Q: The target is a tetratricopeptide repeat protein from an unclassified Streptomyces, and the binder is a nanobody; residues are numbered along each chain as shown.
Target sequence: TARNSLASSYRQAGRTREAITIEERVVADRERLLGGEHPHTLTARANLATSYWQAGRTEESIDLLEQVAADTERLLGGDHPSTLTARHNLATSYQQAGRTEESIDL
Starting binder sequence: QVQLVESGGGLVQAGGSLRLSCAASRSISNIDFMGWYRQAPGKQRELVADISDRGSTFYADSVKGRFTIARDNAKNTAYLQMNSLKPEDTAVYYCNALLFAEGFAELWGQGTQVTVSS

Computed backbone of the complex, before any changes:
């Protein structure tokens, strides 16, 4: 919990590499202690995905967001508002990644 | 800021029961999961039980059959009924809440002590 709060502070300060280092450890620890399908492991992955996105690591971010959306649906159901939110966030990320690739080609 | 407030801890003899309560300090949007973790001296904090806003529950193996989690979504309150308590259940019990639609935020209570004497 304290490491998760510190990572969030680093991210808000623009220190994305430091945030990622902490968040990767939190994800690994929660997977080991709670299991890969536990809601707290899910929140850790979502936070890491945000940091990957800010660092320009879009493919890694989208991979995690896909897991988050699938796990949210499994945990809460397909019609749950939080599942719909997770799917929307993933769709937005796909769209922005496509626009990013188009900008690079110009 | 929203705070989680625990109550119901205390000292109890082995074999006894306690009921923990955890309430959010004000009305907030949907809380996807509420649950309890516990931490004994010198040990890592461990999950005890959690419950989704749809009623799906999870229990640690060490408490299955003895503890029951429930929640009242209208009051944003969770309850942990702890029966057949053992000295090994002695710990600080922390309530938590997960808000997936709020950036996957995690809220934690300050903890309530449960002590089970032999």
């Amino acid at each position: 919990t304290a490491r998760n709060s510190l990572a969030s502070s680093y991210r808000q300060a623009g220190r994305t590499r430091e945030a990622i280092t902490i968040e990767e450890r939190v994800v690994a620890d929660r997977e080991r202690l709670l299991g890969g399908e536990h809601p707290h492991t899910l929140t850790a992955r979502a936070n890491l995905a945000t940091s990957y996105w800010q660092a320009g690591r879009t493919e890694e971010s989208i991979d995690l967001l896909e897991q988050v959306a699938a796990d949210t649906e499994r945990l809460l159901g397909g019609d749950h508002p939080s599942t719909l939110t997770a799917r929307h966030n993933l769709a937005t990320s796909y769209q922005q990644a496509g626009r990013t690739e188009e900008s690079i080609d110009l | 800021q929203v705070q989680l407030v625990e109550s119901g801890g205390g000292l109890v003899q082995a074999g006894g029961s306690l009921r923990l309560s955890c309430a959010a300090s004000r009305s907030i949007s949907n809380i996807d999961f509420m649950g309890w973790y516990r931490q004994a001296p010198g040990k890592q904090r461990e999950l005890v039980a959690d419950i989704s806003d749809r009623g799906s529950t999870f229990y640690a193996d060490s408490v299955k059959g003895r503890f029951t989690i429930a929640r009242d979504n209208a009051k944003n309150t969770a309850y942990l009924q702890m029966n057949s308590l053992k000295p090994e259940d002695t710990a600080v019990y922390y309530c938590n809440a997960l808000l997936f639609a709020e950036g996957f935020a995690e809220l934690w209570g300050q903890g309530t002590q449960v002590t089970v004497s032999s």
All structures and outcomes discussed here are computed, not measured. The first step is D53N. D53 sits in the binder's CDR2, where it packs against the target's loop residue H80 and hydrogen-bonds to it. What happens with asparagine there?

A: The substitution underperforms in silico, and the start remains the running best. The model finds no dependable placement for the new complex, so there are no new contacts to read. Asparagine is nearly the same size but uncharged, so the likely loss is the negative charge beside a histidine.

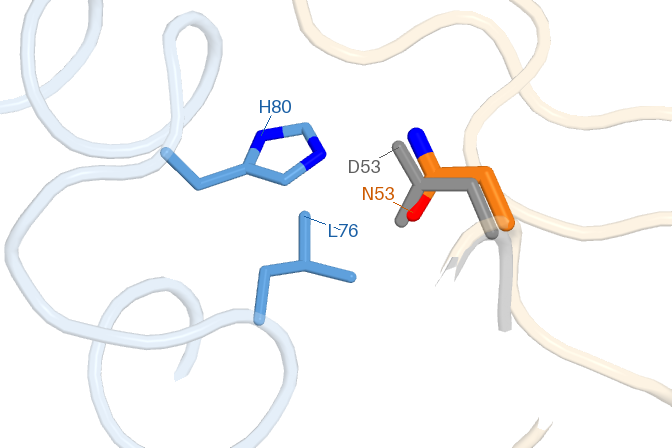
Binder substitution D53N near the target's L76 and H80, with the old side chain in gray, the new one in orange and target residues in blue. The close-ups each come from a single predicted structure, whose polar contacts are dashed; the description keeps to bonds found in a majority of the models.

Q: The next step pairs D32E with F104I. D32, in CDR1, packs on the target's L76 and hydrogen-bonds to its S82. F104, in CDR3, packs on the target's T43, A46 and V68. Does the pair help?

A: It is strongly disfavored by the calculation, and the start stays. Again no reliable pose emerges. Glutamate keeps the charge but is longer, while isoleucine keeps the grease but loses the aromatic ring; either could be to blame, and the pair can't be separated.

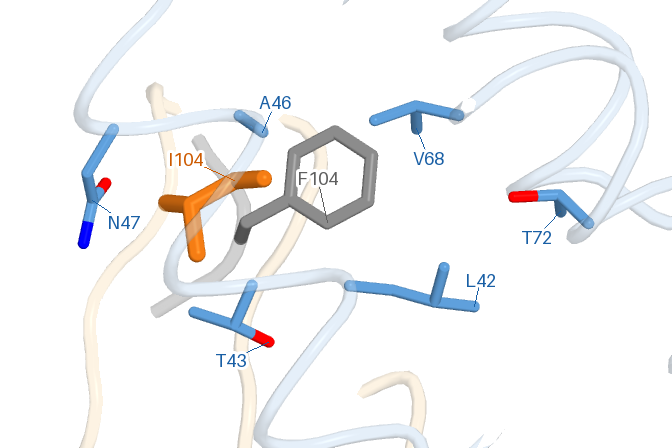
Binder substitution F104I, with the target's L42, T43, A46, N47, V68 and T72.

Q: D32 changes again, now as D32F, together with G103S. G103 is a CDR3 glycine that only grazes the target's N47. How does this fare?

A: It is far less likely to bind, by the model, so the running best is unchanged. The new side chains can't be placed with confidence. Phenylalanine can't replace aspartate's hydrogen bond to the target's S82, which may be part of the problem, though G103S could contribute too.

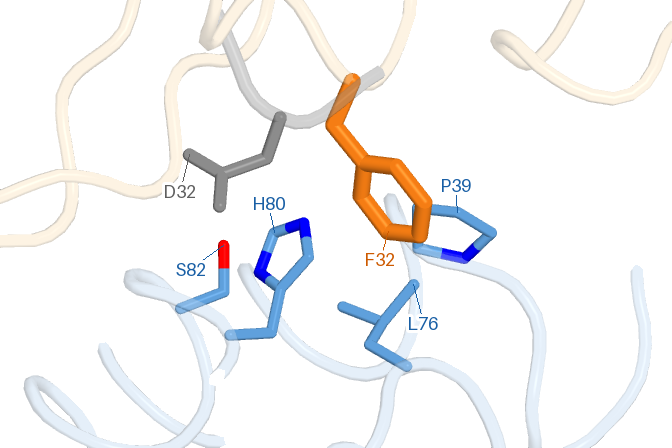
Binder substitution D32F, with the target's P39, L76, H80 and S82.

Q: The next step combines R54W and F100L. R54, in CDR2, packs on the target's H80. F100, in CDR3, reaches five target residues: P39, T43, T72, L76 and S82. What does the model make of it?

A: The pair is expected to hurt badly, and the start is kept. No trustworthy pose is available. Leucine is smaller than phenylalanine and has no ring, so it may fill that broad contact area less well, but the tryptophan came along and the blame can't be assigned.

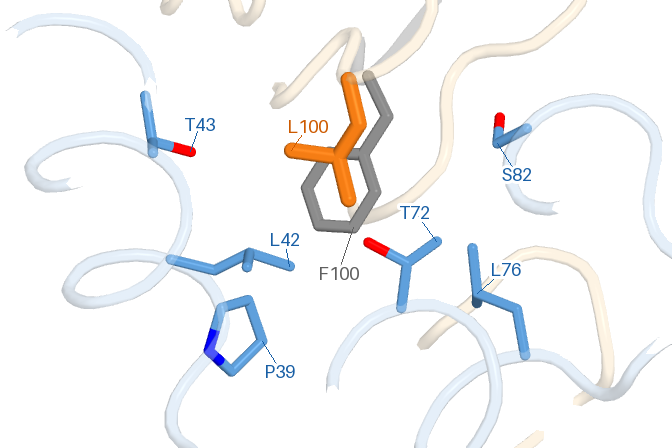
Binder substitution F100L, with the target's P39, L42, T43, T72, L76 and S82.

Q: Now F104Y alone. F104 still packs on the target's T43, A46 and V68. What does tyrosine do?

A: It outperforms the start in silico and becomes the running best. Y104 keeps all three packing contacts and adds a hydrogen bond to the target's T72, while F100 gives up its contact with S82. The simplest inference is that tyrosine keeps the aromatic ring and brings a hydroxyl that a polar neighbor can use.

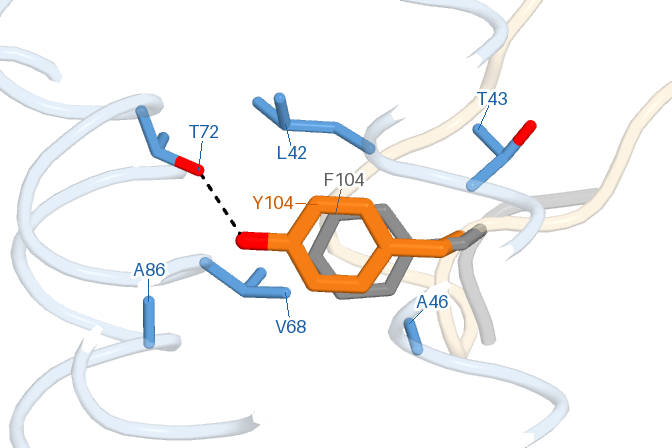
Binder substitution F104Y, with the target's L42, T43, A46, V68, T72 and A86.

Q: On the design carrying Y104, the step is S52W. S52, in CDR2, makes only slight contact with the target's L76. Is there room for a tryptophan?

A: The calculation disfavors it heavily, and the Y104 design stays. W52 does pack on the target's P39, L75 and L76. Yet D32 loses its packing on L76, and F33, in CDR1, loses both L75 and L76. The large ring probably displaces neighbors that were already using this surface. Small gains elsewhere, F100 on S82 and E106 hydrogen-bonding to H40, don't make up for it.

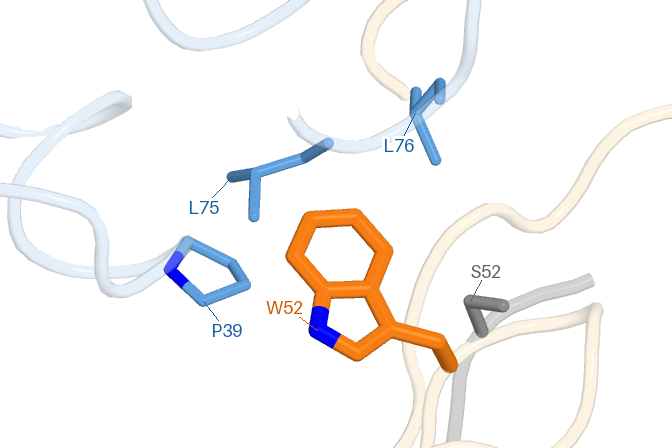
Binder substitution S52W, with the target's P39, L75 and L76.

Q: Next is S56K, also in CDR2. S56 has no lasting contact with the target. Does a long, charged side chain find anything?

A: By the model, this design is more likely to bind, and it becomes the running best. K56 packs on the target's L75, and the binder's F58 now packs on P39 and L75. W108 loses its packing on H40. Lysine's long, partly greasy chain can probably reach a leucine that serine is too short to touch.

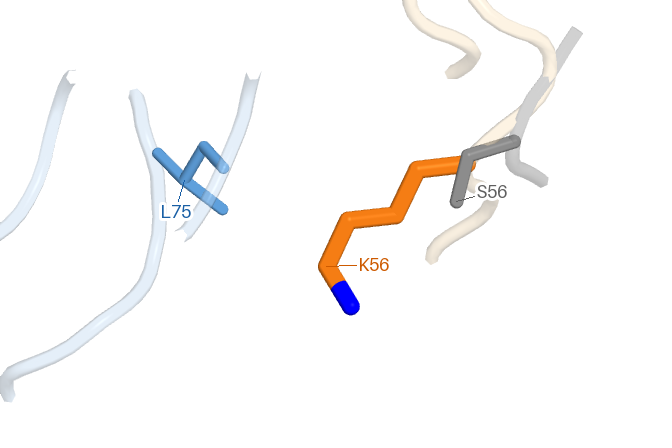
Binder substitution S56K, with the target's L75.

Q: With K56 and Y104 in place, the next step is R54Q plus F100H. R54 now hydrogen-bonds to the backbone of the target's L76, forms a salt bridge with D79 and packs on H80. F100 packs on P39, L42, T43, T72 and L76. What follows?

A: The pair underperforms by a wide margin in silico, so the running best holds. Q54 still packs on the target's L76 and H80 but loses the salt bridge. H100 packs only on L42 and gains a hydrogen bond to T43. Hydrogen bonds from Y104 to T72 and from E106 to T43 also vanish. A smaller, more polar ring probably suits this largely greasy patch poorly, though R54Q may share the cost.

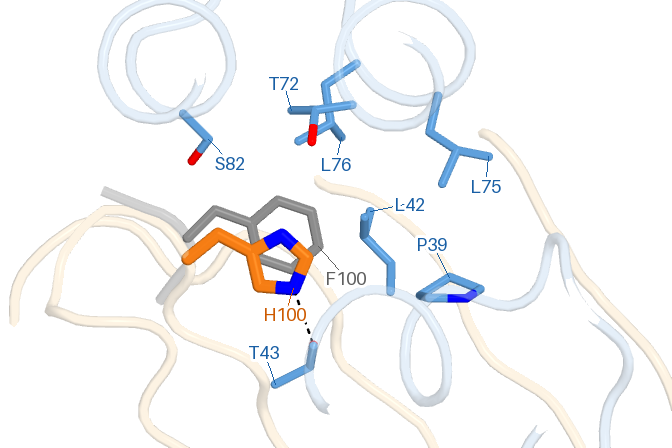
Binder substitution F100H, with the target's P39, L42, T43, T72, L75, L76 and S82.

Q: L99A comes next. L99 is in CDR3, beside F100, but has no steady contact with the target. Can it be trimmed?

A: The trim is expected to hurt, and L99 stays. A99 touches nothing on the target either, but its neighbors shift: Y104 loses its hydrogen bond to T72 and E106 its packing on T43, while F100 gains S82 and W108 gains H40. Leucine may help support the loop from within, but the contacts alone don't prove it.

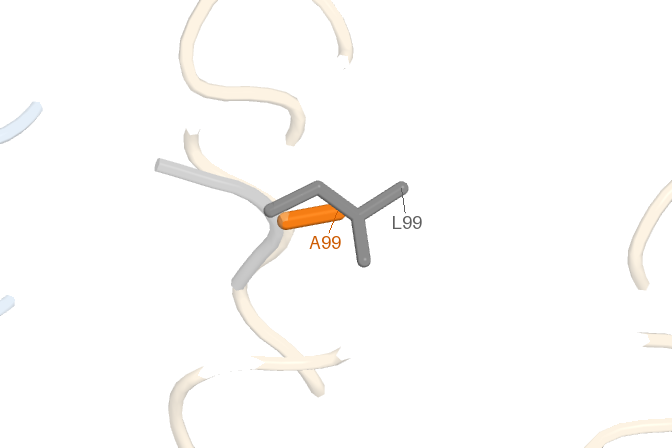
Binder substitution L99A, with no target residue close enough to be drawn.

Q: In CDR1, the step is F33L. F33 packs on the target's P39, L75 and L76. Is another greasy residue good enough?

A: Not by the calculation, which disfavors it; the running best is unchanged. L33 keeps only P39. Nearby, L47 loses L34 and H38, and D50 loses its hydrogen bond to H38, outweighing new contacts made by Y37, K56 and F100. Leucine is probably too small to span what phenylalanine covers.

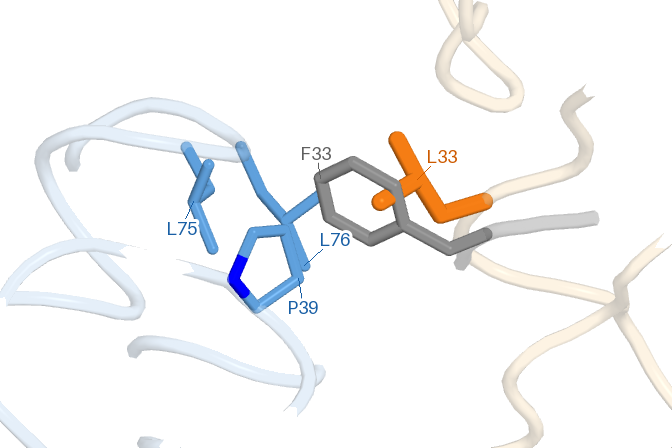
Binder substitution F33L, with the target's P39, L75 and L76.

Q: The next step joins D53P with F100W. D53 still packs on and hydrogen-bonds to the target's H80, and F100 still covers P39, L42, T43, T72 and L76. Does a larger ring do better?

A: This combination is much less likely to bind, by the model, and is not carried forward. W100 keeps most of the packing, adds L75 and hydrogen-bonds to T43. P53 packs on L76 but loses H80 altogether. R54 also loses its salt bridge to D79 and its packing on H80, and K56 loses L75. Proline can't supply aspartate's charge or side-chain hydrogen bond, a plausible part of the cost, but the tryptophan isn't cleared.

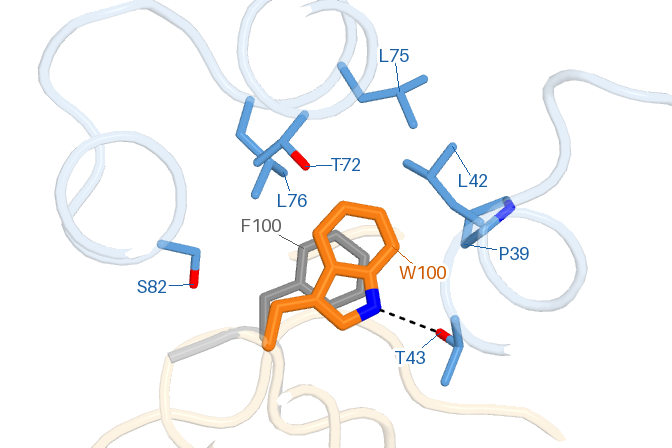
Binder substitution F100W, with the target's P39, L42, T43, T72, L75, L76 and S82.

Q: Now R54V with N96L. R54 has its salt bridge to the target's D79, its hydrogen bond to the backbone of L76 and its packing on H80. N96, in CDR3, packs on and hydrogen-bonds to H40. Both substitutions give up polar contacts. What is the result?

A: The pair outperforms the running best in silico and replaces it. V54 packs on the target's L76, and L96 still packs on H40. E106 now packs on and hydrogen-bonds to H40, and W108 packs there too. Greasy side chains may suit these spots better than polar ones, but the two substitutions' shares are unknown.

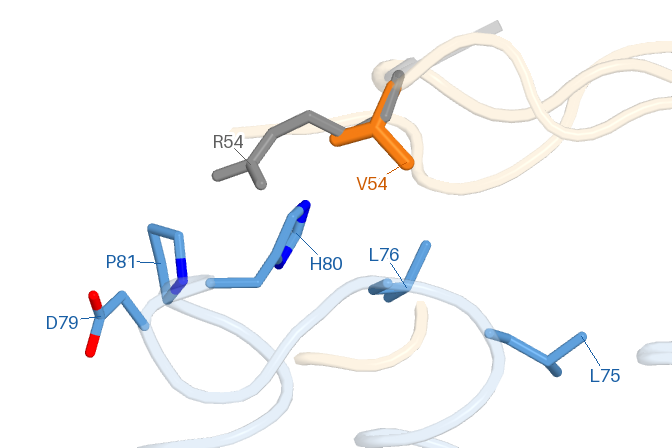
Binder substitution R54V, with the target's L75, L76, D79, H80 and P81.

Q: On the design with V54, K56, L96 and Y104, the step is D32N plus D50T. D32 packs on L76 and hydrogen-bonds to S82; D50, in CDR2, hydrogen-bonds to the target's H38. Are these acids needed?

A: Replacing both is expected to hurt, so both stay. N32 keeps the contacts of D32, but T50 merely brushes H38. F100 loses P39, and Y104 loses its hydrogen bond to T72. Threonine seems to give up the hydrogen bond without adding much packing, though the lost charge at position 32 could also count.

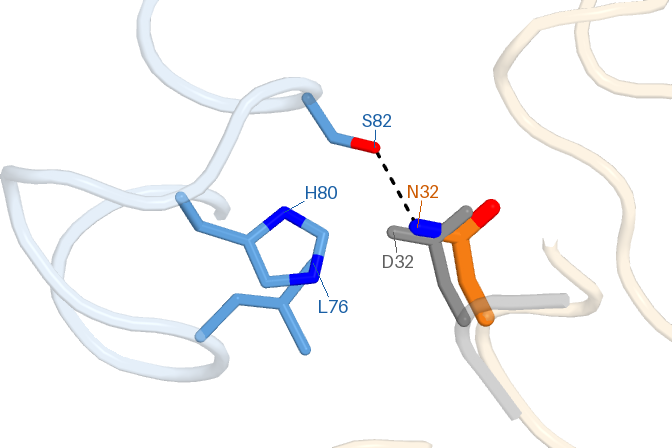
Binder substitution D32N, with the target's L76, H80 and S82.

Q: F58I is next. F58, in CDR2, packs on the target's H38, P39 and L75. Can a branched aliphatic residue stand in?

A: It underperforms in silico, and F58 remains. I58 holds only P39, while F100 trades P39 for S82. The likely reason is lost reach, since isoleucine lacks the broad aromatic ring.

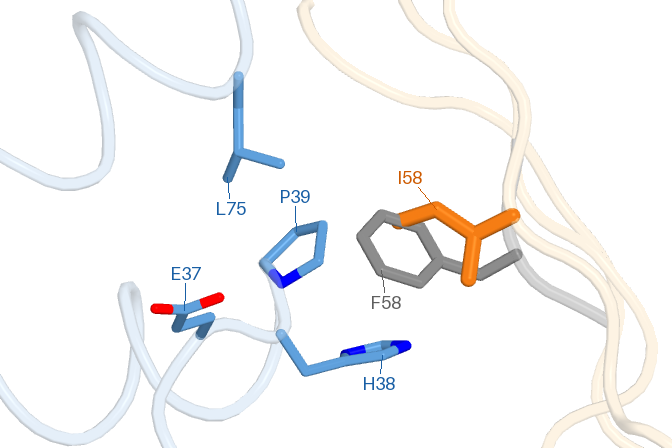
Binder substitution F58I, with the target's E37, H38, P39 and L75.

Q: The next step is S52F with Y104L. S52 still just grazes L76. Y104 packs on the target's L42, T43, A46 and V68 and hydrogen-bonds to T72. What does the model say?

A: The pair is disfavored by a large margin, and the running best stands. No firm pose is returned. Leucine has neither tyrosine's ring nor its hydroxyl, and phenylalanine is far bulkier than serine; either may contribute.

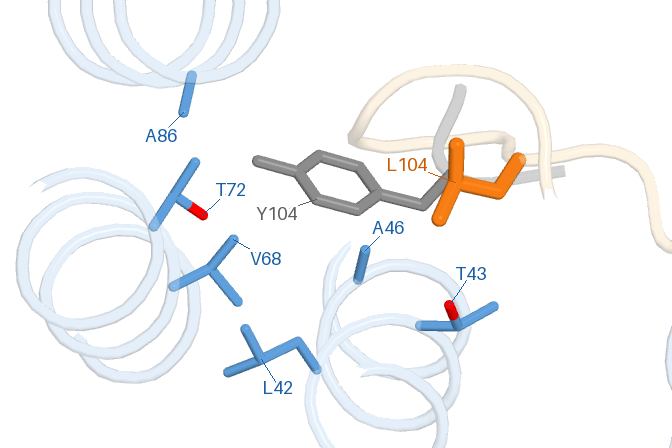
Binder substitution Y104L, with the target's L42, T43, A46, V68, T72 and A86.

Q: Position 50 returns alone, as D50L. D50 hydrogen-bonds to the target's H38. Is that bond essential?

A: Apparently not: the model rates the two designs about equally likely to bind, and D50 is kept. L50 lightly touches H38 and P39. F100 swaps P39 for S82, and Y104 loses its hydrogen bond to T72. Leucine's greasy bulk may offset the missing polar contact.

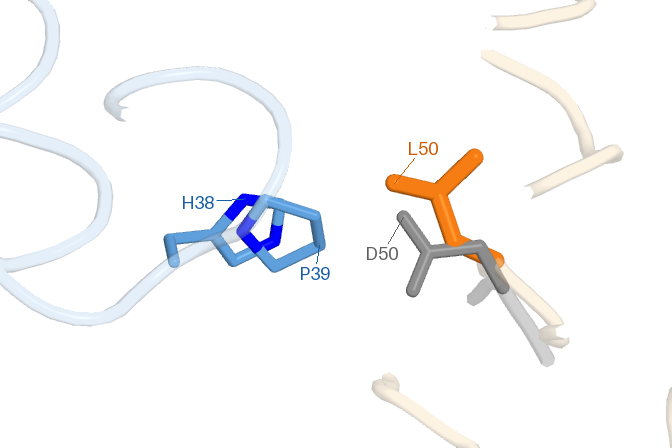
Binder substitution D50L, with the target's H38 and P39.

Q: Then N30T with F100L. N30, in CDR1, barely meets the target's H80 and S82, while F100 packs on P39, L42, T43, T72 and L76. How does leucine do at 100 this time?

A: The pair is less likely to bind, by the model, and is not adopted. L100 keeps only L42, T30 just grazes H80, and Y104 loses its hydrogen bond to T72. Leucine's smaller size fits the lost packing, although N30T was present as well.

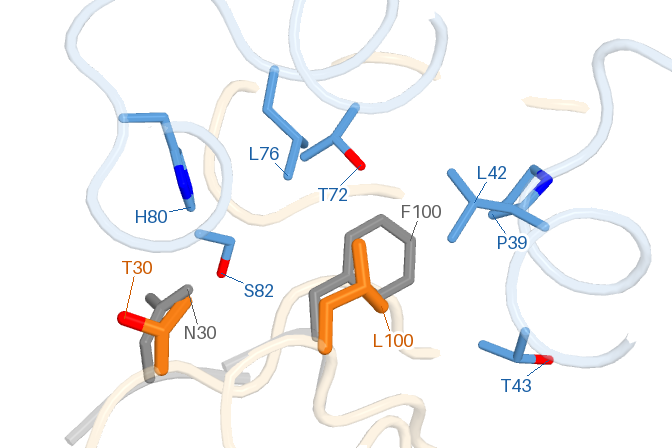
Binder substitutions F100L and N30T, with the target's P39, L42, T43, T72, L76, H80 and S82.

Q: Which design is best overall, then?

A: The one carrying R54V, S56K, N96L and F104Y. It is predicted to be far better than the start, with a confidently modelled interface.
Final binder sequence: QVQLVESGGGLVQAGGSLRLSCAASRSISNIDFMGWYRQAPGKQRELVADISDVGKTFYADSVKGRFTIARDNAKNTAYLQMNSLKPEDTAVYYCLALLFAEGYAELWGQGTQVTVSS

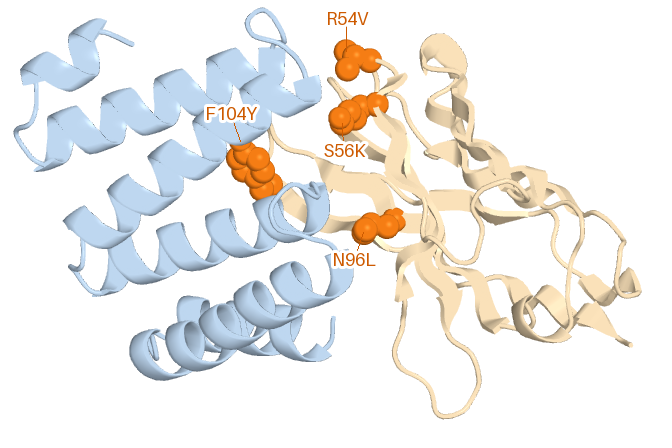
The whole final complex, with the target in pale blue, the binder in pale orange and the side chains that differ from the start as orange spheres.

Q: What does this target want from a binder?

A: The predictions favor broad aromatic side chains over the greasy helical surface. F33 and F58 each do better than a smaller aliphatic residue tested alone. Y104 is favored over phenylalanine, combining packing with a hydrogen bond to the target's T72. F100 is the widest contact; leucine, histidine and tryptophan all fared worse there, but always alongside another substitution.

Around this core, the predictions favor acids near the target's polar and basic residues. D53 pairs with H80, and removing its charge alone hurts. D32 meets S82, though its replacements were only tried in pairs. D50 meets H38, but leucine does about as well. E106 has a salt bridge to R30 and was never varied.

At the edges, K56 reaches L75, and V54 with L96 is favored as a pair. Position 52 is best left small: tryptophan alone hurts badly, and phenylalanine failed in a pair. L99 is worth keeping even without touching the target. The things to avoid are trimming the aromatics, crowding position 52 and judging a substitution by its own new contacts while ignoring what its neighbors lose.